The target is 2-amino-4-hydroxy-6-hydroxymethyldihydropteridine pyrophosphokinase from Prevotellaceae.

Target sequence: MFDKTKLVVAFGSNFEPKINIAKAKQRLSSAFETIKFSSEIWTDPINIKSEKFINCIAIAETSSDLNSVLHNLKEIEDECGNTIQKRKSGKVTMDVDILKYGDVIMHEDDWKRQYIIQLLKELNINIK

Starting binder, a 64-residue minibinder: QSSDRRLRRIMRGFRAQLRYYLRELARLLSNGSPDDEEVREFAADFADAFRDFRRQLRRHLARQ

Computed backbone of the complex, before any changes:
């Protein structure tokens, strides 16, 4: 199959965030073609005591199915050094979440967050 | 109907996530005995996916 599916991901880090965001961008660019990134934005953590996050959104295309994309994104998190021990201490080296895969919508509560709305608008993404 | 298409979309997304988490569970169990932290992380991630599915389903039903 040569069909491509639109992929929208949100990613963020609160531990060495400039380094880890740059690393995630490199890995996302290697994993997916035609990728575009939003601005990077500093946000306050939600529901945890931790350092501030840098958040970013990407839009890309993929010929991979959703299951394979989920696996690839987990690998990117692991490669950035994300571990259970760090997360317990409030350190998120990398979170990568799918917001949309084709017509499938995920993490719908996140779409109401102001920074998500802002960054999606930057990329002209209509998520309705 | 557009309502039917929306429900099928919600179900398709959840089935894909369920397949992914079942594969991850099988991998975790086949690599020997997972520790308590690995089990809790898996359970937390799966619970988050199920909560997202529940919220989407509830919103779908509220639109009826």
């Amino acid at each position: 199959m040569f069909d491509k599916t639109k992929l929208v991901v949100a990613f963020g880090s609160n531990f060495e965030p400039k380094i880890n965001i740059a690393k995630a961008k490199q890995r996302l660019s290697s994993a997916f073609e035609t990728i575009k990134f939003s601005s990077e934005i500093w946000t306050d953590p939600i529901n945890i005591k931790s350092e501030k996050f840098i958040n970013c959104i990407a839009i890309a295309e993929t010929s991979s199915d959703l299951n394979s994309v989920l696996h690839n994104l987990k690998e990117i998190e692991d490669e950035c050094g994300n571990t259970i021990q760090k997360r317990k201490s409030g350190k998120v080296t990398m979170d990568v979440d799918i917001l949309k895969y084709g017509d499938v919508i995920m993490h719908e509560d996140d779409w109401k967050r102001q920074y998500i709305i802002q960054l999606l608008k930057e990329l002209n993404i209509n998520i309705k | 109907q557009s309502s039917d298409r929306r429900l099928r979309r919600i179900m398709r997304g959840f089935r894909a996530q369920l397949r992914y988490y079942l594969r991850e569970l099988a991998r975790l169990l086949s690599n020997g005995s997972p520790d308590d932290e690995e089990v809790r992380e898996f359970a937390a991630d799966f619970a988050d996916a199920f909560r997202d599915f529940r919220r989407q389903l509830r919103r779908h039903l509220a639109r009826q």

Every complex here is a computed model, and every binding outcome is a prediction rather than a measurement.

## Step 1: R6S/R55G

Relative to the starting design, R6S/R55G makes a better predicted binder. The starting design has no convincing placement on the target, whereas this variant does. Yet neither Ser6, in the binder's first helix, nor Gly55, in its second, keeps a steady contact, so the contacts do not explain the gain. Removing long, positive side chains may relieve crowding or excess charge on an arginine-rich binder. This variant becomes the incumbent, the best design so far, on which the next step builds.

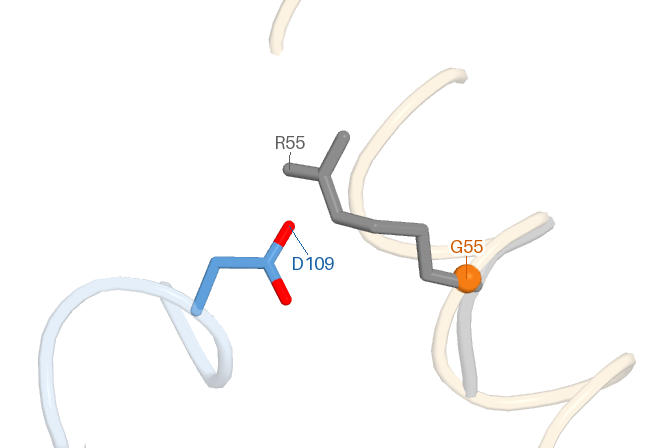
R55G is shown near target Asp109, with the old side chain in gray, the new one in orange and the target in blue. The close-ups each come from a single predicted structure, whose polar contacts are dashed; the text follows the consensus of the predictions, so the two can differ.

## Step 2: R12W/G13M

Introducing R12W/G13M sharply lowers predicted affinity. In the incumbent's first helix, Arg12 forms a salt bridge with target Asp103, and Gly13 grazes target Leu66 and Val104. The variant can no longer be placed reliably. Tryptophan gives up the charge pairing, and methionine may be too long for a spot where the helix passes close to the target. Either could be responsible, and neither is kept.

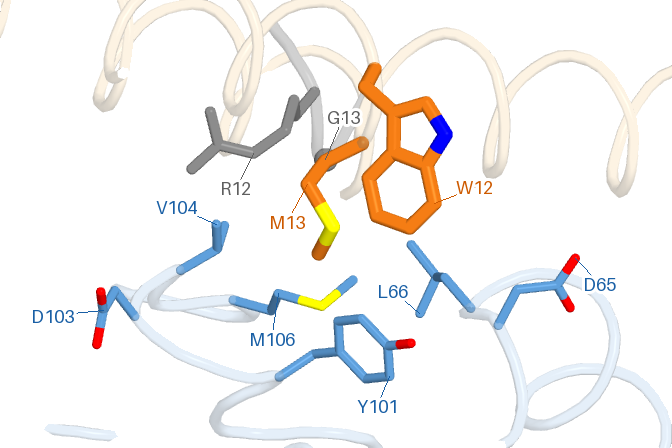
G13M and R12W are shown with target Asp65, Leu66, Tyr101, Asp103, Val104 and Met106.

## Step 3: Y20F/D48R

For Y20F/D48R, the model expects binding to rise. Tyr20, in the first helix, lies against target Leu70 and His71 and hydrogen bonds with the backbone at Asn67. Phe20 preserves all of that and also packs against target Lys74, so the hydroxyl looks dispensable. In the second helix, Asp48 has no lasting partner, while Arg48 forms a salt bridge with target Asp97. Swapping a negative charge for a positive one makes sense near an acidic surface, though this step cannot divide the credit. Both substitutions enter the incumbent.

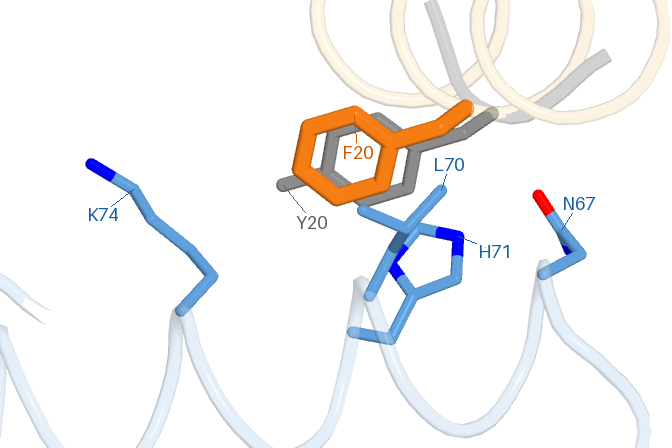
Y20F is shown with target Asn67, Leu70, His71 and Lys74.

## Step 4: R9E/Q56Y/R59G

With R9E/Q56Y/R59G, the modelled complex seems much more loosely bound. The incumbent's Arg9 rests on target Asp103 and Val104. In its second helix, Gln56 hydrogen bonds to the backbone of target Ile105 and packs against Glu108, while Arg59 forms salt bridges with target Glu108 and Asp109, despite having target Lys112 nearby.

The variant has no dependable binding position. Glu9 would put a negative charge next to an aspartate, Gly59 removes the side chain that pairs with the acids, and Tyr56 replaces a flexible amide with a bulky ring. Any of these could hurt, and the incumbent stays.

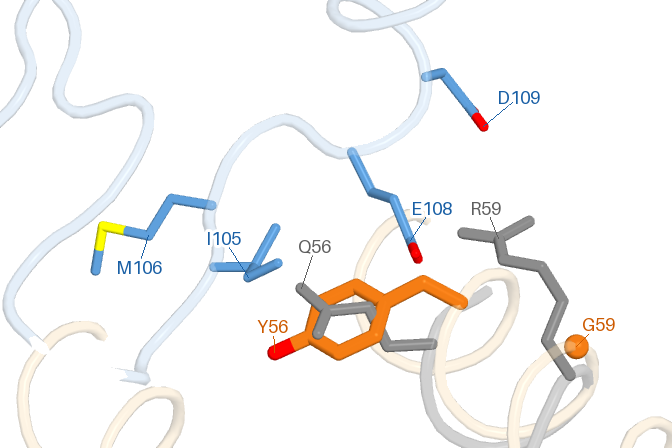
Q56Y and R59G are shown with target Ile105, Met106, Glu108 and Asp109, with the variant overlaid on the earlier design's pose.

## Step 5: R48Q

Compared with the incumbent, R48Q makes a far poorer predicted binder. The salt bridge from binder Arg48 to target Asp97 disappears, Gln48 finds no steady partner, and the binder sits differently on the target. As a lone substitution, this is direct evidence that the position matters. Glutamine is polar and fairly long, but neutral, so the likely inference is that arginine's charge, and perhaps its reach, helps set the orientation. Arg48 is retained.

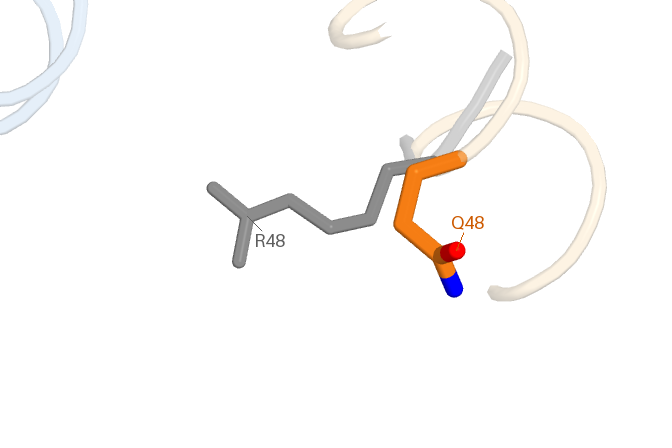
R48Q is shown with the old binder overlaid on the new pose, and no target residue is near enough to draw.

## Step 6: D52Y/Q56N/R59H

Introducing D52Y/Q56N/R59H greatly reduces the expected affinity. All three sit along one face of the second helix. In the incumbent, Asp52 hydrogen bonds to the backbone of target His107 and Glu108, Gln56 bonds to the backbone of Ile105, and Arg59 pairs with Glu108 and Asp109.

The model cannot settle on a placement for the variant. A small carboxylate suits exposed backbone NH groups in a way that tyrosine cannot easily copy, and histidine is shorter than arginine and usually neutral. Asparagine keeps the amide of glutamine with less reach. Their separate effects are hidden here, and the set is dropped.

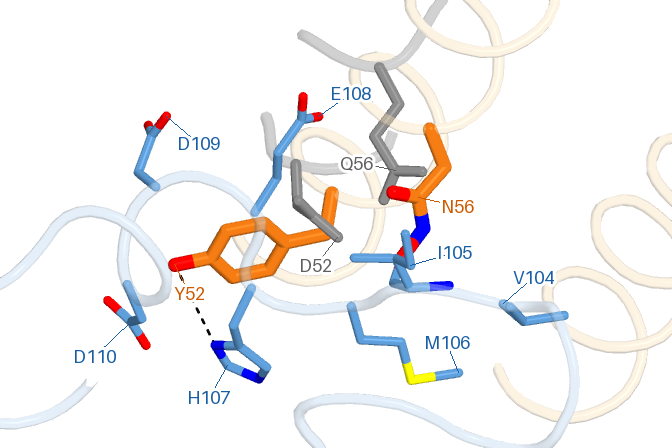
D52Y and Q56N are shown with the target stretch from Val104 to Asp110.

## Step 7: R12V/F20L/R59K

For R12V/F20L/R59K, the model expects binding to fall steeply. No reliable complex emerges, so only the old contacts offer clues. Val12 cannot reproduce the binder's salt bridge to target Asp103. Leu20 stays hydrophobic but lacks the flat ring that covers target Leu70, His71 and Lys74. Lys59 stays positive but lacks the broad guanidinium group that engages target Glu108 and Asp109. The loss cannot be pinned on any one of them, and the incumbent is unchanged.

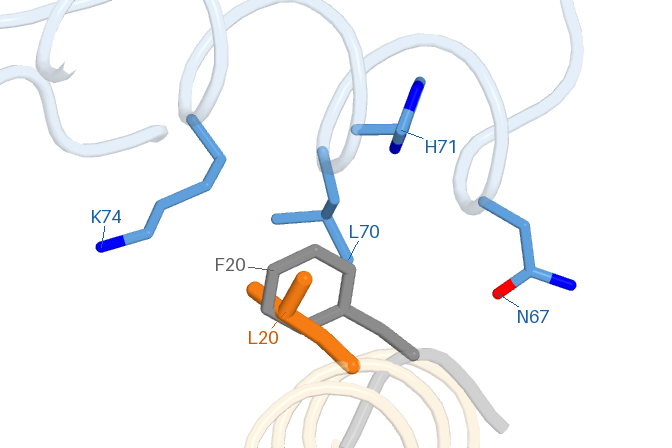
F20L is shown with target Asn67, Leu70, His71 and Lys74.

## Step 8: F20L/E24D/Q56E

With F20L/E24D/Q56E, the predicted complex seems far looser. Again there is no trustworthy placement. Binder Glu24, a turn along from Phe20, only brushes target His71 and Lys74, so shortening it appears to put little at stake. Losing the ring at position 20 is more suspect. So is Glu56, which lacks glutamine's side-chain hydrogen bond donor and would bring a negative charge close to target Glu108. None of the three is carried forward.

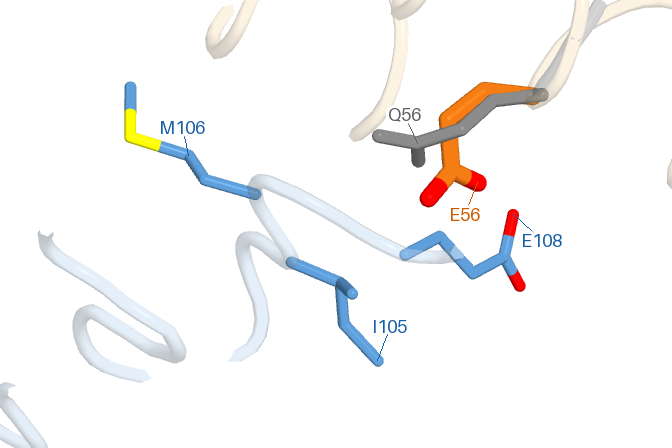
Q56E is shown with target Ile105, Met106 and Glu108, with the variant superimposed on the earlier design's pose.

## Step 9: Q17M/F20I/E37H

Against the incumbent, Q17M/F20I/E37H gives a much poorer binder in the model. Binder Gln17 packs against target Met106. Binder Glu37, early in the second helix, rests on target Ile84 and Lys88 and forms a salt bridge with the lysine.

The variant loses any well-defined position. Methionine looks chemically reasonable beside Met106, but His37 gives up the negative charge and Ile20 gives up the ring. Every variant with an aliphatic residue at position 20 has fared badly so far, although always alongside other substitutions. The incumbent stands.

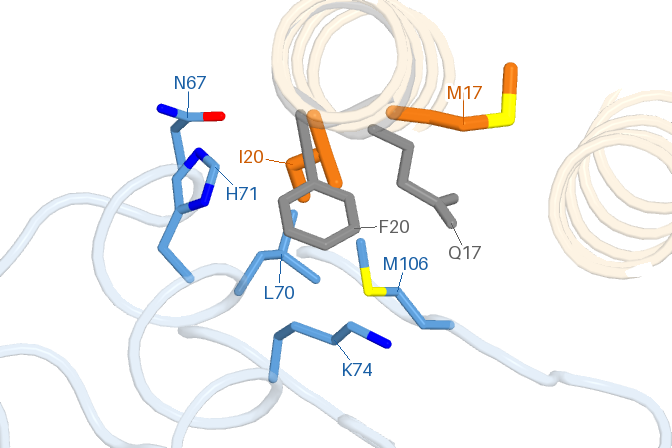
F20I and Q17M are shown with target Asn67, Leu70, His71, Lys74 and Met106, with the variant overlaid on the earlier design's pose.

## Step 10: Q56N

Introducing Q56N raises predicted affinity by a large margin. Like glutamine, binder Asn56 hydrogen bonds to the backbone of target Ile105, but it packs against Val104 and Ile105 instead of Glu108. The shorter amide may let the helix sit more snugly on this loop.

The first helix adjusts too. Binder Arg9 leaves target Val104 and takes over the Asp103 salt bridge from Arg12. Binder Ala16 replaces Arg19 against target Asn67, and binder Arg27 comes near the like-charged target Lys74. This variant is the new incumbent. The same substitution was part of step 6, which suggests that D52Y, R59H or both caused that loss. A useful substitution can hide in a poor combination.

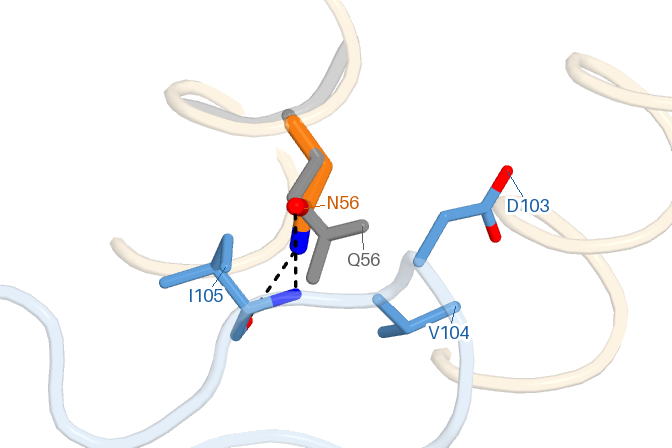
Q56N is shown with target Asp103, Val104 and Ile105, with the old binder laid over the new pose.

## Step 11: G13A/A16V/D35E

For G13A/A16V/D35E, the model expects stronger binding. Binder Gly13 only skims target Leu66, whereas Ala13 packs against Val104. A methyl group may fit where the methionine of step 2 would not, and alanine also favors helix. Val16 keeps alanine's contacts with target Leu66 and Asn67 while offering more nonpolar surface.

In the binder's connecting loop, Glu35 preserves the salt bridge that Asp35 makes with target Lys88 and adds a hydrogen bond to Gln85, plausibly through its extra length. Some packing is lost, between binder Arg9 and target Asp103 and between binder Phe20 and target Lys74. All three join the incumbent and share the credit.

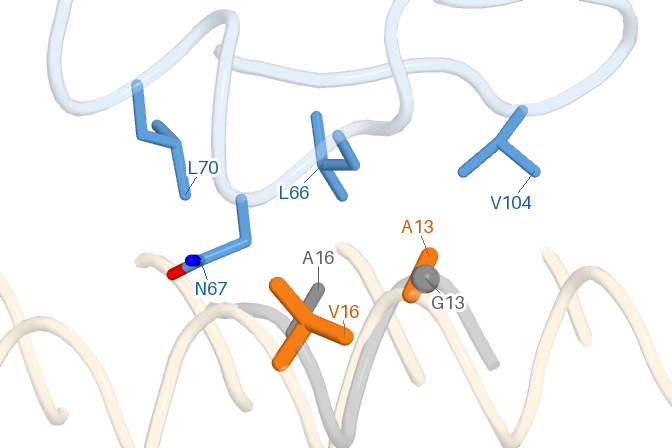
A16V and G13A are shown with target Leu66, Asn67, Leu70 and Val104.

## Step 12: G32Q/E37D

With G32Q/E37D, the computed complex seems more loosely bound. Binder Asp37 packs on target Ile84 and Lys88 just as Glu37 does, and binder Glu41 gains contact with Ile84. Loop position 32 has no steady target contact as either residue. The contacts therefore leave the drop unexplained, though glycine may allow a turn that glutamine strains. The pair is discarded.

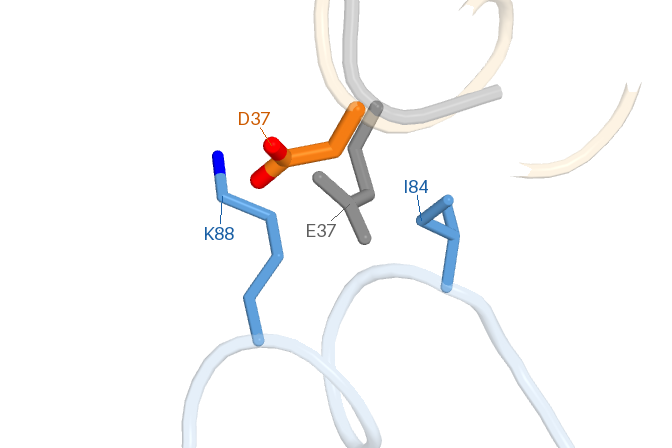
E37D is shown with target Ile84 and Lys88.

## Step 13: Q1S/E37D

Relative to the incumbent, Q1S/E37D makes a roughly equivalent predicted binder. The binder's first residue stays clear of the target either way. Asp37 lets go of target Ile84 but packs and forms a salt bridge with Lys88, while binder Glu41 picks up Ile84. Either acid appears acceptable at position 37, which points toward G32Q as the liability in step 12. With no clear gain, the incumbent remains.

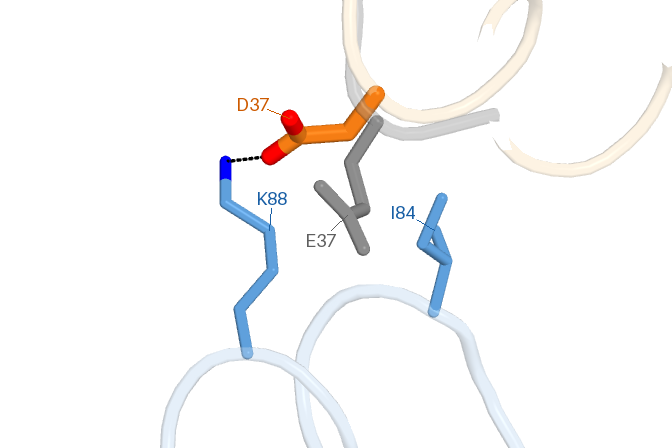
E37D is shown beside target Ile84 and Lys88.

## Step 14: H60W/R63D

Introducing H60W/R63D leaves predicted affinity about where it was. Both positions lie near the end of the binder's second helix. Neither His60 nor Trp60 engages the target steadily, and Asp63 loses the faint contact that Arg63 has with target Lys128. Binder Glu35 gains packing on target Ile84, without evident benefit. A large ring and a charge reversal seem to matter little at the margin of the interface, and neither is adopted.

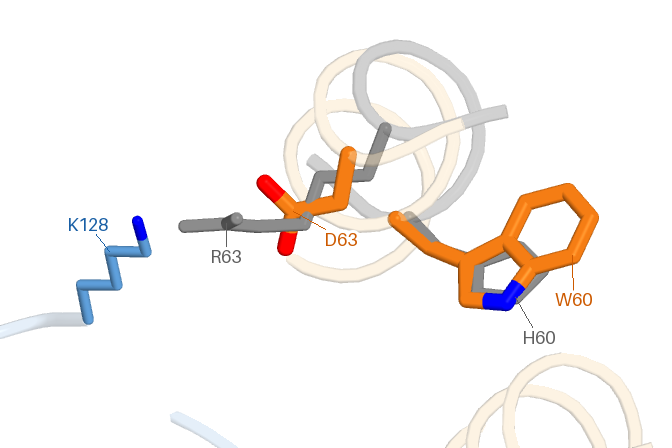
R63D and H60W are shown with target Lys128.

## Step 15: R5A/M11V/E24R

For R5A/M11V/E24R, the model expects binding to hold. Binder positions 5 and 11 have no persistent target contacts before or after. Glu24 hardly reaches target Lys74, whereas Arg24 packs against it, and binder Phe20 regains its contact with that lysine. However, Arg24 also sets one positive charge beside another, so repulsion may offset the packing. The incumbent is kept.

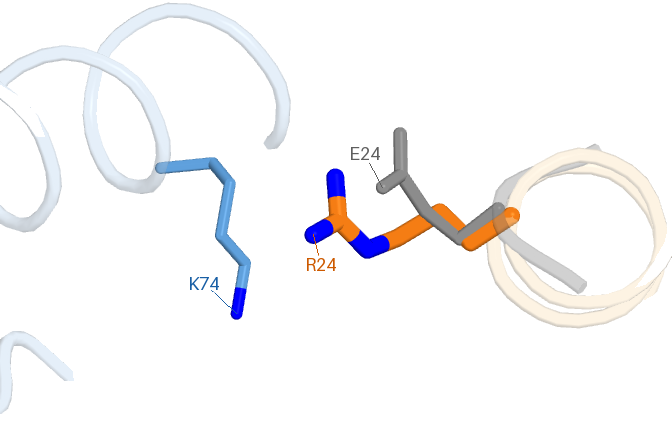
E24R is shown with target Lys74.

## Step 16: R5A/L18F/E24R

With R5A/L18F/E24R, the modelled complex seems about as tightly bound as the incumbent. Binder positions 5 and 18 make no steady contact with the target in either form. Arg24 again packs against the like-charged target Lys74, Phe20 again touches that lysine, and binder Glu41 adds packing on target Arg87. As in step 15, extra contact does not translate into a predicted gain, and the substitutions are left out.

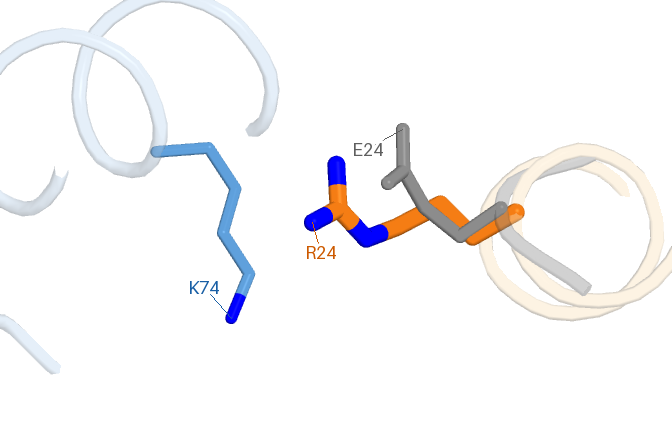
E24R is shown next to target Lys74.

## The resulting design

The best design overall comes from step 11 and carries R6S/G13A/A16V/Y20F/D35E/D48R/R55G/Q56N. It is predicted to bind far better than the start, with a confidently modelled interface.

Final binder: QSSDRSLRRIMRAFRVQLRFYLRELARLLSNGSPEDEEVREFAADFARAFRDFRGNLRRHLARQ

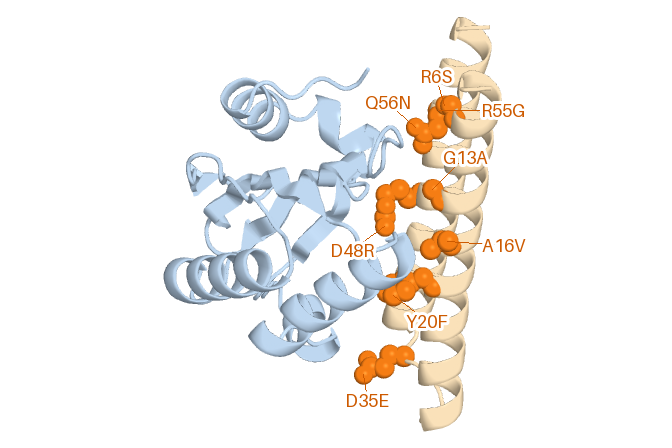
The whole final complex is shown with the target in pale blue, the binder in pale orange and side chains that differ from the start as orange spheres.

## What this target wants from a binder

Along the first helix, the predictions favor modest nonpolar side chains followed by a ring: Ala13 on target Val104, Val16 on Leu66 and Asn67, and Phe20 on Leu70 and His71. Binder Gln17 adds packing on target Met106.

Along the second helix, they favor short polar groups that bond to the target's backbone, with Asn56 at Ile105 and Asp52 at His107 and Glu108. Arginines surround these. Binder Arg9 pairs with target Asp103, Arg51 with Asp109 and Arg59 with Glu108. Arg48, which first paired with target Asp97, ends up packing against and hydrogen bonding to His107. Around the binder's loop the preference turns to acids, with Glu35 at target Gln85 and Lys88, Glu37 and Glu38 against Ile84, and Glu41 paired with Arg87.

The clearest thing to avoid is trading Arg48 for a neutral residue such as glutamine. Evidence from combined substitutions also argues against bulky residues at binder positions 13, 52 and 56, an acid at 9 or 56, an aliphatic residue at 20, and replacing Arg59 or Gly32. Changes tried at positions 1, 5, 11, 18, 24, 60 and 63 bring little predicted gain or loss.